# Reading a minibinder's interface with a phage endolysin

The surface this binder covered lay on a Caudoviricetes endolysin, a phage enzyme that breaks down bacterial cell walls. It ran from a loop into a helix bearing isoleucines and a lysine, with aromatic and basic side chains on neighbouring loops.

Target sequence: MAQVKGLTTAQVIAAARAGREGVSKSYNIQTYAVDDFRARYGYSGAPVGRMPESWARIFRERYGLGKVSQVLISFQTAIAWKDADYGWVMPNVTYSIITTTKHQGPARGGWNNPGLGDIVSPAMPWDATLDDARRVLSGELIFTRAGKWGNGKWNGTRPGPNYIPEGA

Starting binder, 63 residues: MKKLSLKEKVDLFMYNGADALEYLKEFEEEYGPDFSFNINDIDDYEDEFKLIRKMERVLKKHQ

Predicted starting complex, target first:
Amino acid sequence: MAQVKGLTTAQVIAAARAGREGVSKSYNIQTYAVDDFRARYGYSGAPVGRMPESWARIFRERYGLGKVSQVLISFQTAIAWKDADYGWVMPNVTYSIITTTKHQGPARGGWNNPGLGDIVSPAMPWDATLDDARRVLSGELIFTRAGKWGNGKWNGTRPGPNYIPEGA
Amino acid sequence: MKKLSLKEKVDLFMYNGADALEYLKEFEEEYGPDFSFNINDIDDYEDEFKLIRKMERVLKKHQ
């Protein structure tokens, strides 16, 4: 049977793509089928971790509706999930250097690594409403990044990316 | 390049990783040969903090 623990990051991502459990050597990146995650870590807790509030709201909704079949977790944050309606969703959100470069980057894939496969990676303001977040997931509302760095809206006590609606 | 306080660097590294990487590249360009980094050496939050401390030592050297 395929190894569950002691995986490389690439192996964890491949496990996620396959709908299987996988845990890296350091436990910094992990993946679970949602039924297995709930059985192990509780039935009510969506792994929102460090998600901006807007993403946490829409993820909790999708998770609670039973629309999420697989999660890819960086530390405590589901940085991507397999959605019944949208495929792999990987929010266009930056986190720590490690999460951004070593987990989100490989999950996108490239020349020699398929990552999670086809993903949707939409952006939205960190304080977007749940109604706007639903429209972002459906593709009805599109945001783009307004600035370089350090000028985003804070999510709590920290800076975040600043996004504005397309066509505004 | 924009000058950041220690607190601002920590916040950037922890919550805006793509922007932090851009900042690191600018820092390396400005302070090389006294500063370099390899993203493959960053495996845990402690490594990110070590890198911030290295940047602080370089800044102090150039005061």

All structures and outcomes here were computed, with no experimental measurement behind them. Each mutant was made from the best design so far, called the parent sequence, and compared with it.

## The binder's first helix and target I97

The way I read the prediction, F13→Y was a loss for binding. F13, in the binder's first helix, had rested against target I97 and shared a backbone hydrogen bond with it. Tyrosine adds only a hydroxyl, yet the mutant could not be placed reliably on the target. That polar tip may have been unwelcome in a close, oily contact.

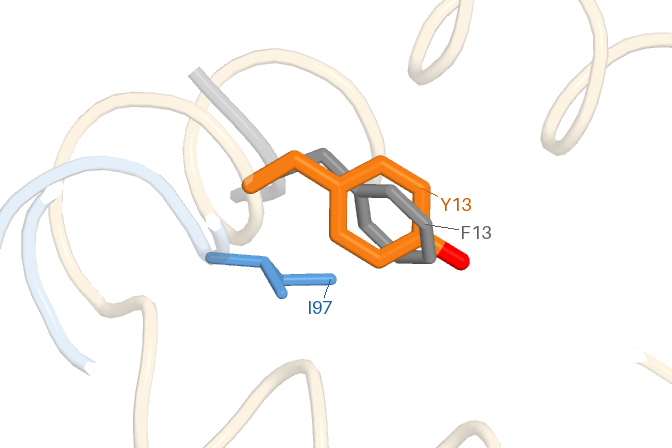
F13→Y beside target I97, with the old side chain gray, the new one orange and target residues blue, as in every close-up. Only one of the repeated predictions is pictured each time, with dashes for its possible hydrogen bonds; the text follows the consensus of the predictions, so the two can differ.

The F13→N substitution reduced predicted affinity for the target, and the binding mode became uncertain. Asparagine can offer the same backbone hydrogen bond, but its small, polar side chain was probably a poor replacement for the ring against target I97. The parent sequence kept F13.

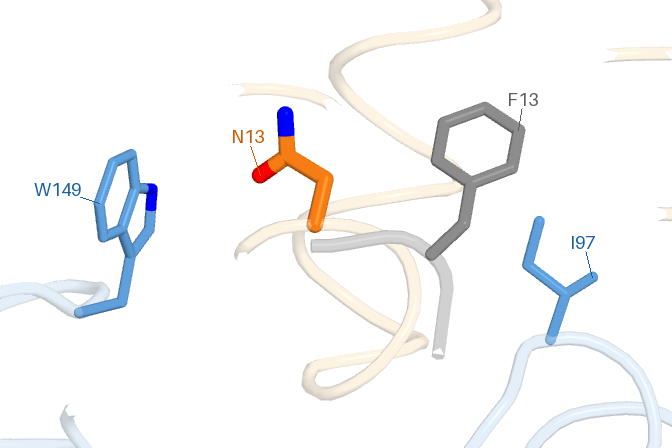
F13→N with target I97 and W149.

## The binder's second helix and its neighbours

The mutant with G17→L and Y23→R was built from the same parent sequence and was the weaker predicted binder, with no dependable placement. G17, in the loop before the second helix, had hydrogen-bonded backbone to backbone with target Y95, while Y23, within that helix, had no consistent target contact. Leucine may have crowded a turn suited to glycine, though the arginine could also have contributed.

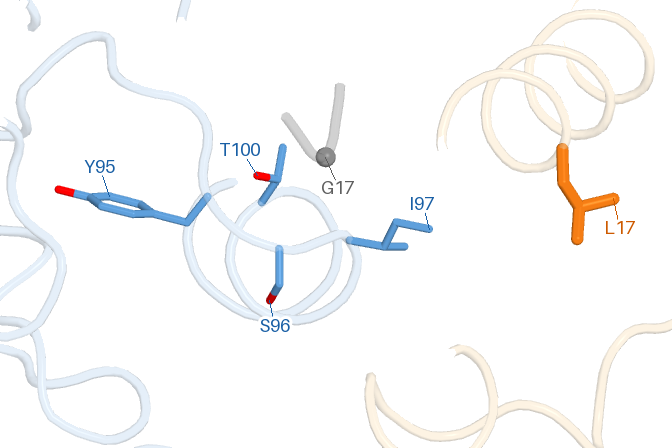
G17→L laid onto the parent's pose, with target Y95, S96, I97 and T100.

With A18→T, Y23→M and E48→R, the binder was predicted to rank below the parent sequence, and its position was unresolved. In the second helix, A18 had only grazed target T94 and T100. E48, in the third, had lain against target I97 and I98 and hydrogen-bonded to the I98 backbone. Arginine reversed the charge there and probably could not keep that bond, but no single mutation could be blamed.

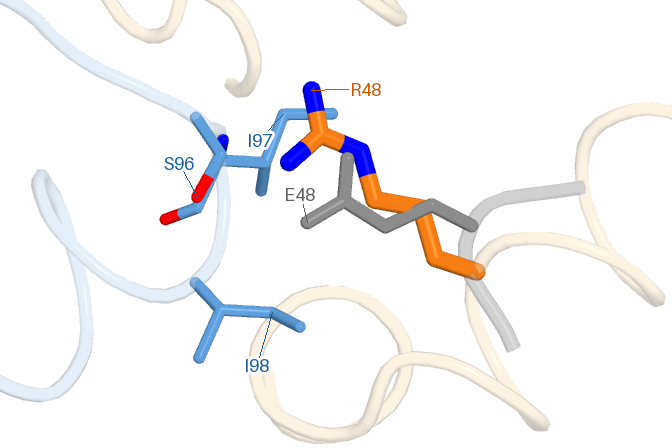
E48→R laid onto the parent's pose, with target S96, I97 and I98.

## Around target I97, I98 and K102

For I42→L with E48→M, the predicted affinity class was improved. At binder loop position 42, isoleucine had leaned on target I98; leucine leaned on I97 instead and kept the backbone hydrogen bond to target K102. M48 also met I97, giving up glutamate's contacts with I98. Replacing a charge with a flexible, nonpolar side chain plausibly suited this greasy patch, although the mutations were not tested separately.

Elsewhere, binder G17 and A18 gained backbone hydrogen bonds to target T94. Binder I39 lost its bond to target K102, and binder D11 and Y45 lost touch with target P159 and S96, respectively. This mutant became the parent sequence.

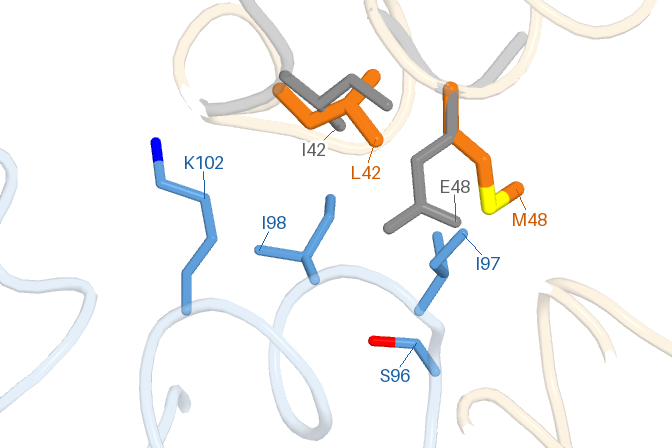
I42→L and E48→M with target S96, I97, I98 and K102.

The binder bearing L42→K fell far short of the parent sequence in predicted binding and found no reliable position. L42 had sat against target I97 while its backbone bonded to K102. Lysine probably brought an unwanted charge to the hydrophobic contact, close to the target's own positive charge.

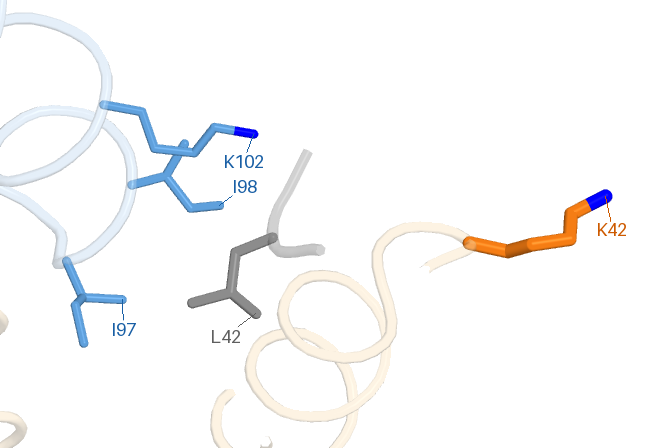
L42→K laid onto the parent's pose, with target I97, I98 and K102.

As I read it, D19→E with L42→I was a non-event for predicted binding. Glutamate at 19, in the binder's second helix, lay against target W149 as aspartate had. Isoleucine at 42 shifted the contact from target I97 back to I98 and preserved the bond to K102. Both conservative changes seemed tolerated, unless their effects cancelled. The parent sequence retained D19 and L42.

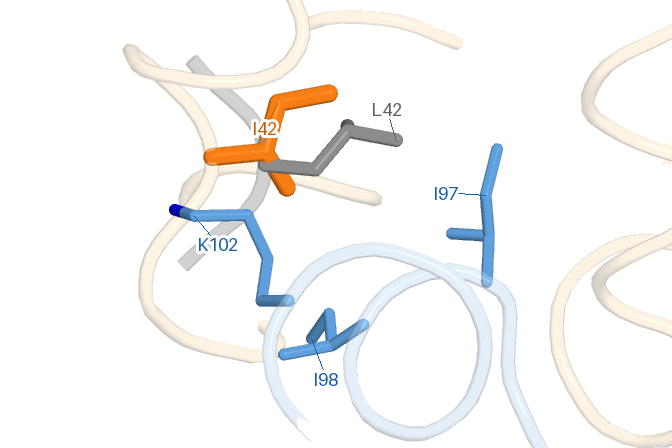
L42→I with target I97, I98 and K102.

The L42→N substitution sharply reduced predicted affinity and left the complex ill defined. Asparagine is close to leucine in size but offers a polar amide where leucine had met target I97. Together with the lysine result, this suggested that position 42 needed hydrophobic character, and that charge was not the only problem.

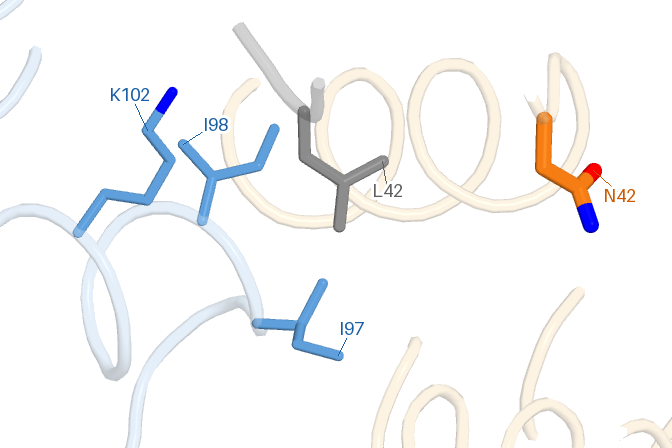
L42→N laid onto the parent's pose, with target I97, I98 and K102.

The D43→T mutant was by far a weaker predicted binder than its parent sequence, with no trustworthy placement. In the same binder loop, D43 had formed a salt bridge with target K102 and a backbone hydrogen bond with target N28. Uncharged threonine cannot form that salt bridge, which likely helped hold the loop on the target.

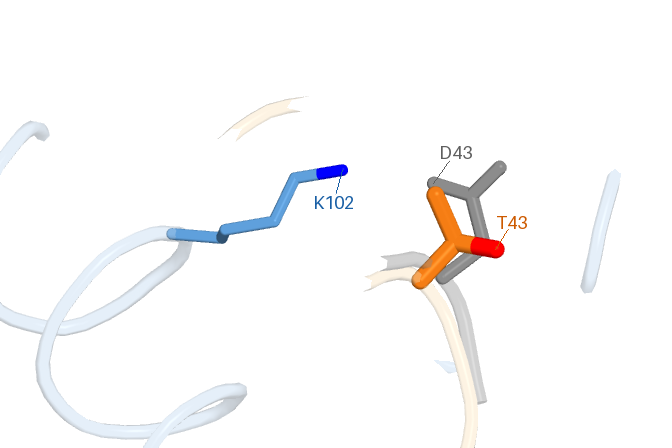
D43→T laid onto the parent's pose, with target K102.

## Along target T94 to I97, and beside W149

With F13→M, the binder was predicted to rank far below the parent sequence, and its arrangement on the target was uncertain. Methionine is hydrophobic, but it lacks the rigid, flat ring that had met target I97. Since tyrosine and asparagine had also fared worse, the site appeared to favor phenylalanine's shape and nonpolar character together.

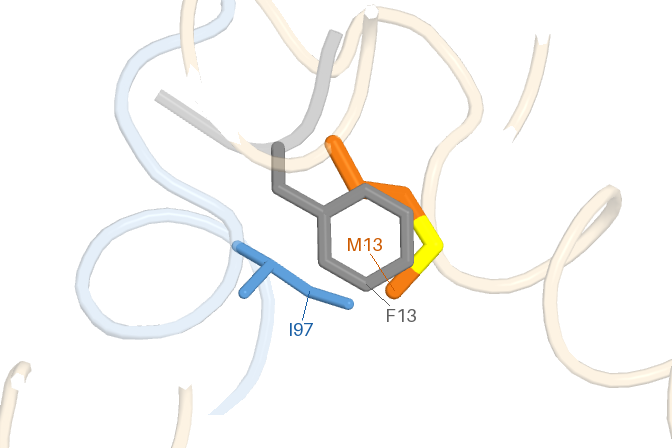
F13→M laid onto the parent's pose, with target I97.

For N16→G, A18→G and K60→E together, the predicted affinity class was improved. N16, ending the binder's first helix, had touched target T94 and shared a backbone hydrogen bond with Y95; G16 only brushed these and W154. A18 had bonded through the backbone to T94, whereas G18 merely skimmed target T100 and T101. Position 60, in the third helix, had no consistent target contact before or after.

Binder M14 gained a backbone hydrogen bond to target R50, and binder Y45 also bonded to R50. Lost were the G17 bond to target T94 and the contacts of binder I39 and Y45 with target T101 and I98, respectively. The glycines may have let the turn settle differently, but the contacts did not clearly explain the gain. All three mutations entered the parent sequence.

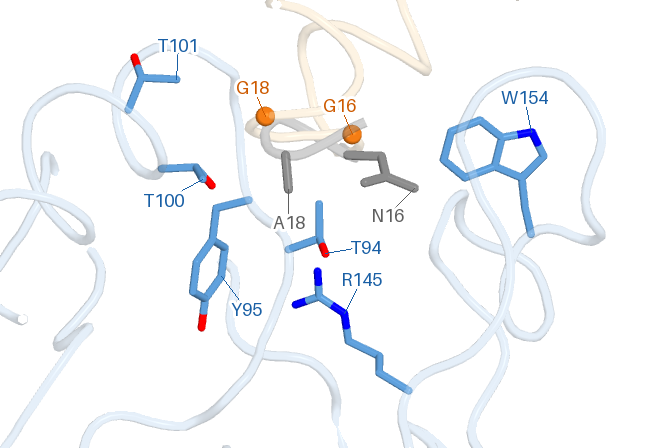
N16→G and A18→G with target T94, Y95, T100, T101, R145 and W154.

The binder bearing L12→D, L42→Y and Y45→F greatly underperformed the parent sequence in the prediction and could not be positioned reliably. L12, in the first helix, had nestled against target W149 and W154, an unpromising place for a charge. Tyrosine added bulk where L42 had met target I97 and I98. In the third helix, Y45 had touched target F75 and bonded to R50, and phenylalanine lacks its hydroxyl. Any of these could have mattered.

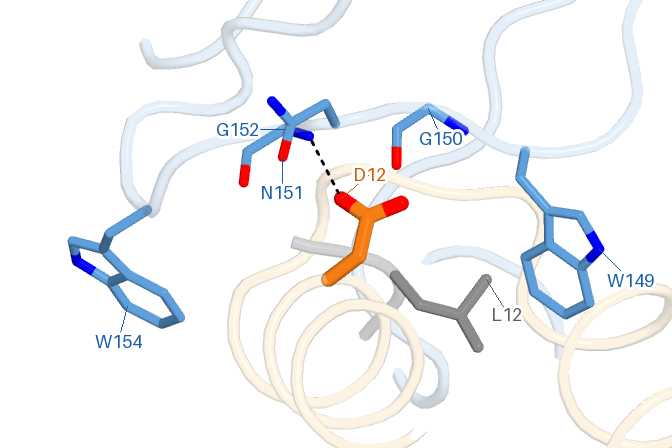
L12→D with target W149, G150, N151, G152 and W154.

To my eye, L4→S, L12→H and Y23→L amounted to a large loss for predicted binding, with no clear binding mode. L4, in the binder's opening loop, had no consistent target contact in this parent sequence, but Y23 now lay against target W149. The mutant thus altered both Y23 and L12 beside that tryptophan. Polar histidine and the loss of tyrosine's ring may have weakened this patch, though effects on the binder's own fold were also possible.

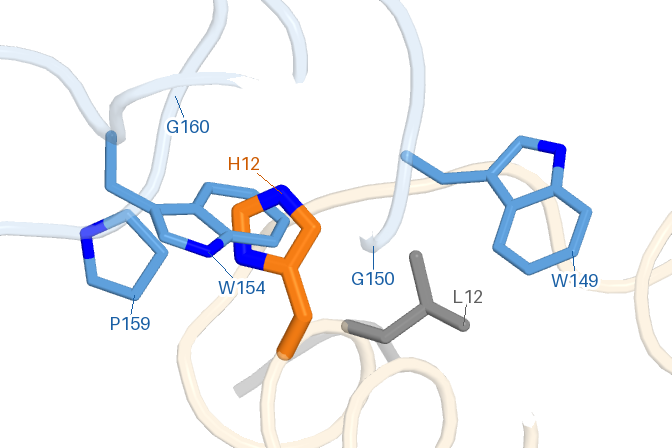
L12→H laid onto the parent's pose, with target W149, G150, W154, P159 and G160.

## Target F75 and the flanks of I97

The D44→S substitution enhanced predicted affinity for the target. Both the old and new residues at this binder loop position made only glancing contact with target F75 and I98, so the contacts did not explain the result. Removing a charge near nonpolar side chains may have helped. S44 was carried into the parent sequence.

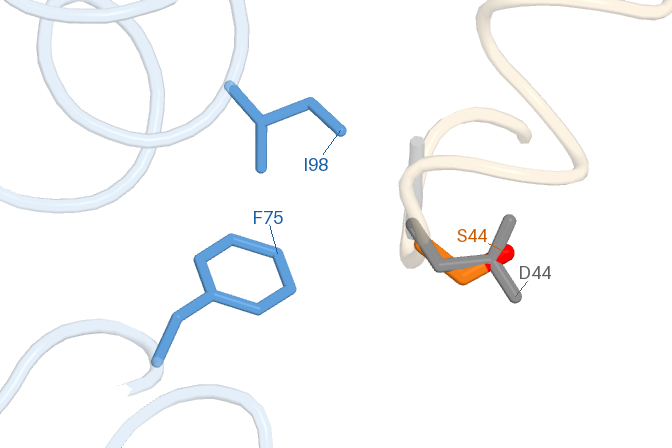
D44→S with target F75 and I98.

The mutant with L12→R and A20→V was built from that parent sequence and was much the weaker predicted binder, lacking a dependable placement. L12 had touched target W149, and A20, in the second helix, target I97. Arginine put a charge in place of a hydrophobic contact, while valine may have overfilled a tight space. Their effects could not be separated.

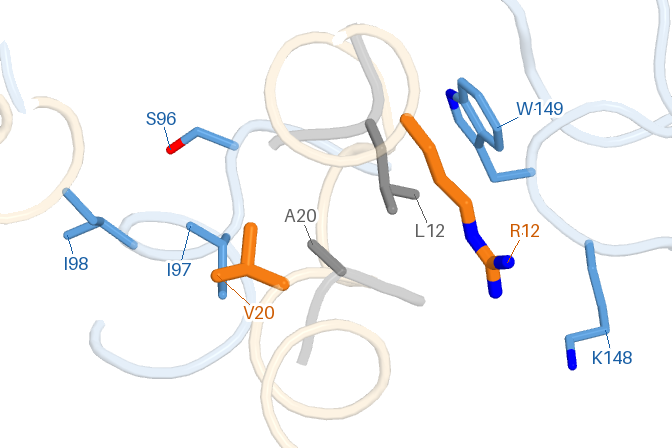
L12→R and A20→V laid onto the parent's pose, with target S96, I97, I98, K148 and W149.

With F13→K and Y45→V, the binder was expected to rank far below the parent sequence, and the complex was unresolved. The mutations removed the aromatic rings that had met target I97 and F75, respectively. Lysine fitted the pattern of poorly tolerated replacements at 13, and valine may have been too short to reach F75, though neither was tested alone.

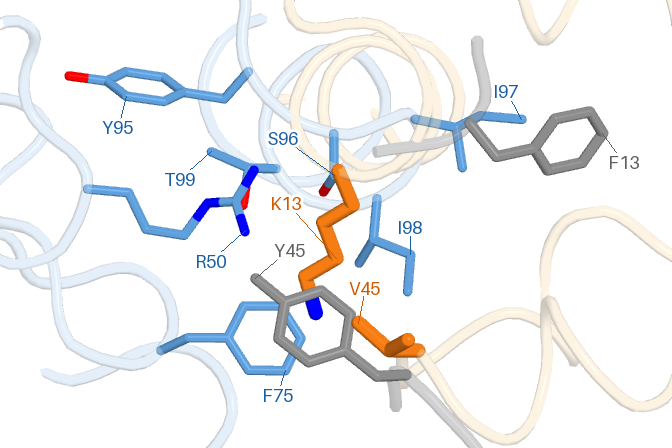
F13→K and Y45→V laid onto the parent's pose, with target R50, F75 and Y95 through T99.

## What the target favors

The best design carried N16→G, A18→G, I42→L, D44→S, E48→M and K60→E. Its predicted binding was far better than the starting binder's, and its interface was modelled with confidence.

Final sequence: MKKLSLKEKVDLFMYGGGDALEYLKEFEEEYGPDFSFNINDLDSYEDMFKLIRKMERVLEKHQ

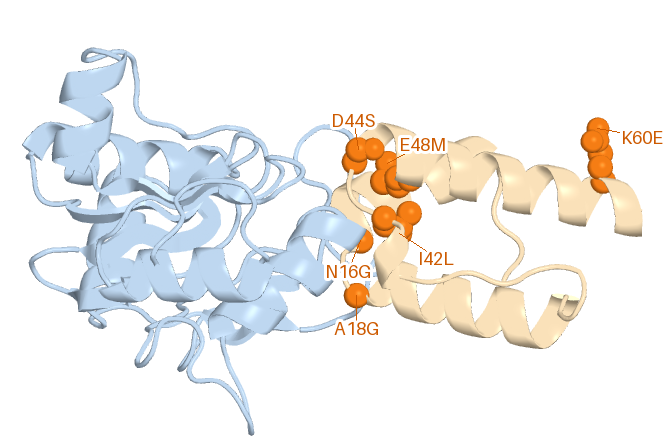
The whole final complex, with the target pale blue, the binder pale orange and side chains that differ from the start as orange spheres.

The predictions favored a nonpolar enclosure for target I97, built from binder F13, A20, I39, L42 and M48. Position 13 preferred phenylalanine to every replacement tried, and position 42 accepted leucine or isoleucine. An acidic side chain at binder 43 was favored for pairing with target K102, while its neighbour 44 did better as serine than aspartate.

The best model also held binder L12 and D19 against target W149, Y45 against F75, and Y15 against R50 and R158. Binder F13, M14 and G17 bonded backbone to backbone with target I97, S96 and Y95, with glycines at 16 and 18 flanking the turn. The support for those glycines, for M48, and for keeping L12, G17, A20 and Y45 came only from combined mutations.

The predictions argued most clearly against changing F13, putting polar or charged side chains at binder 42, and removing the charge at 43.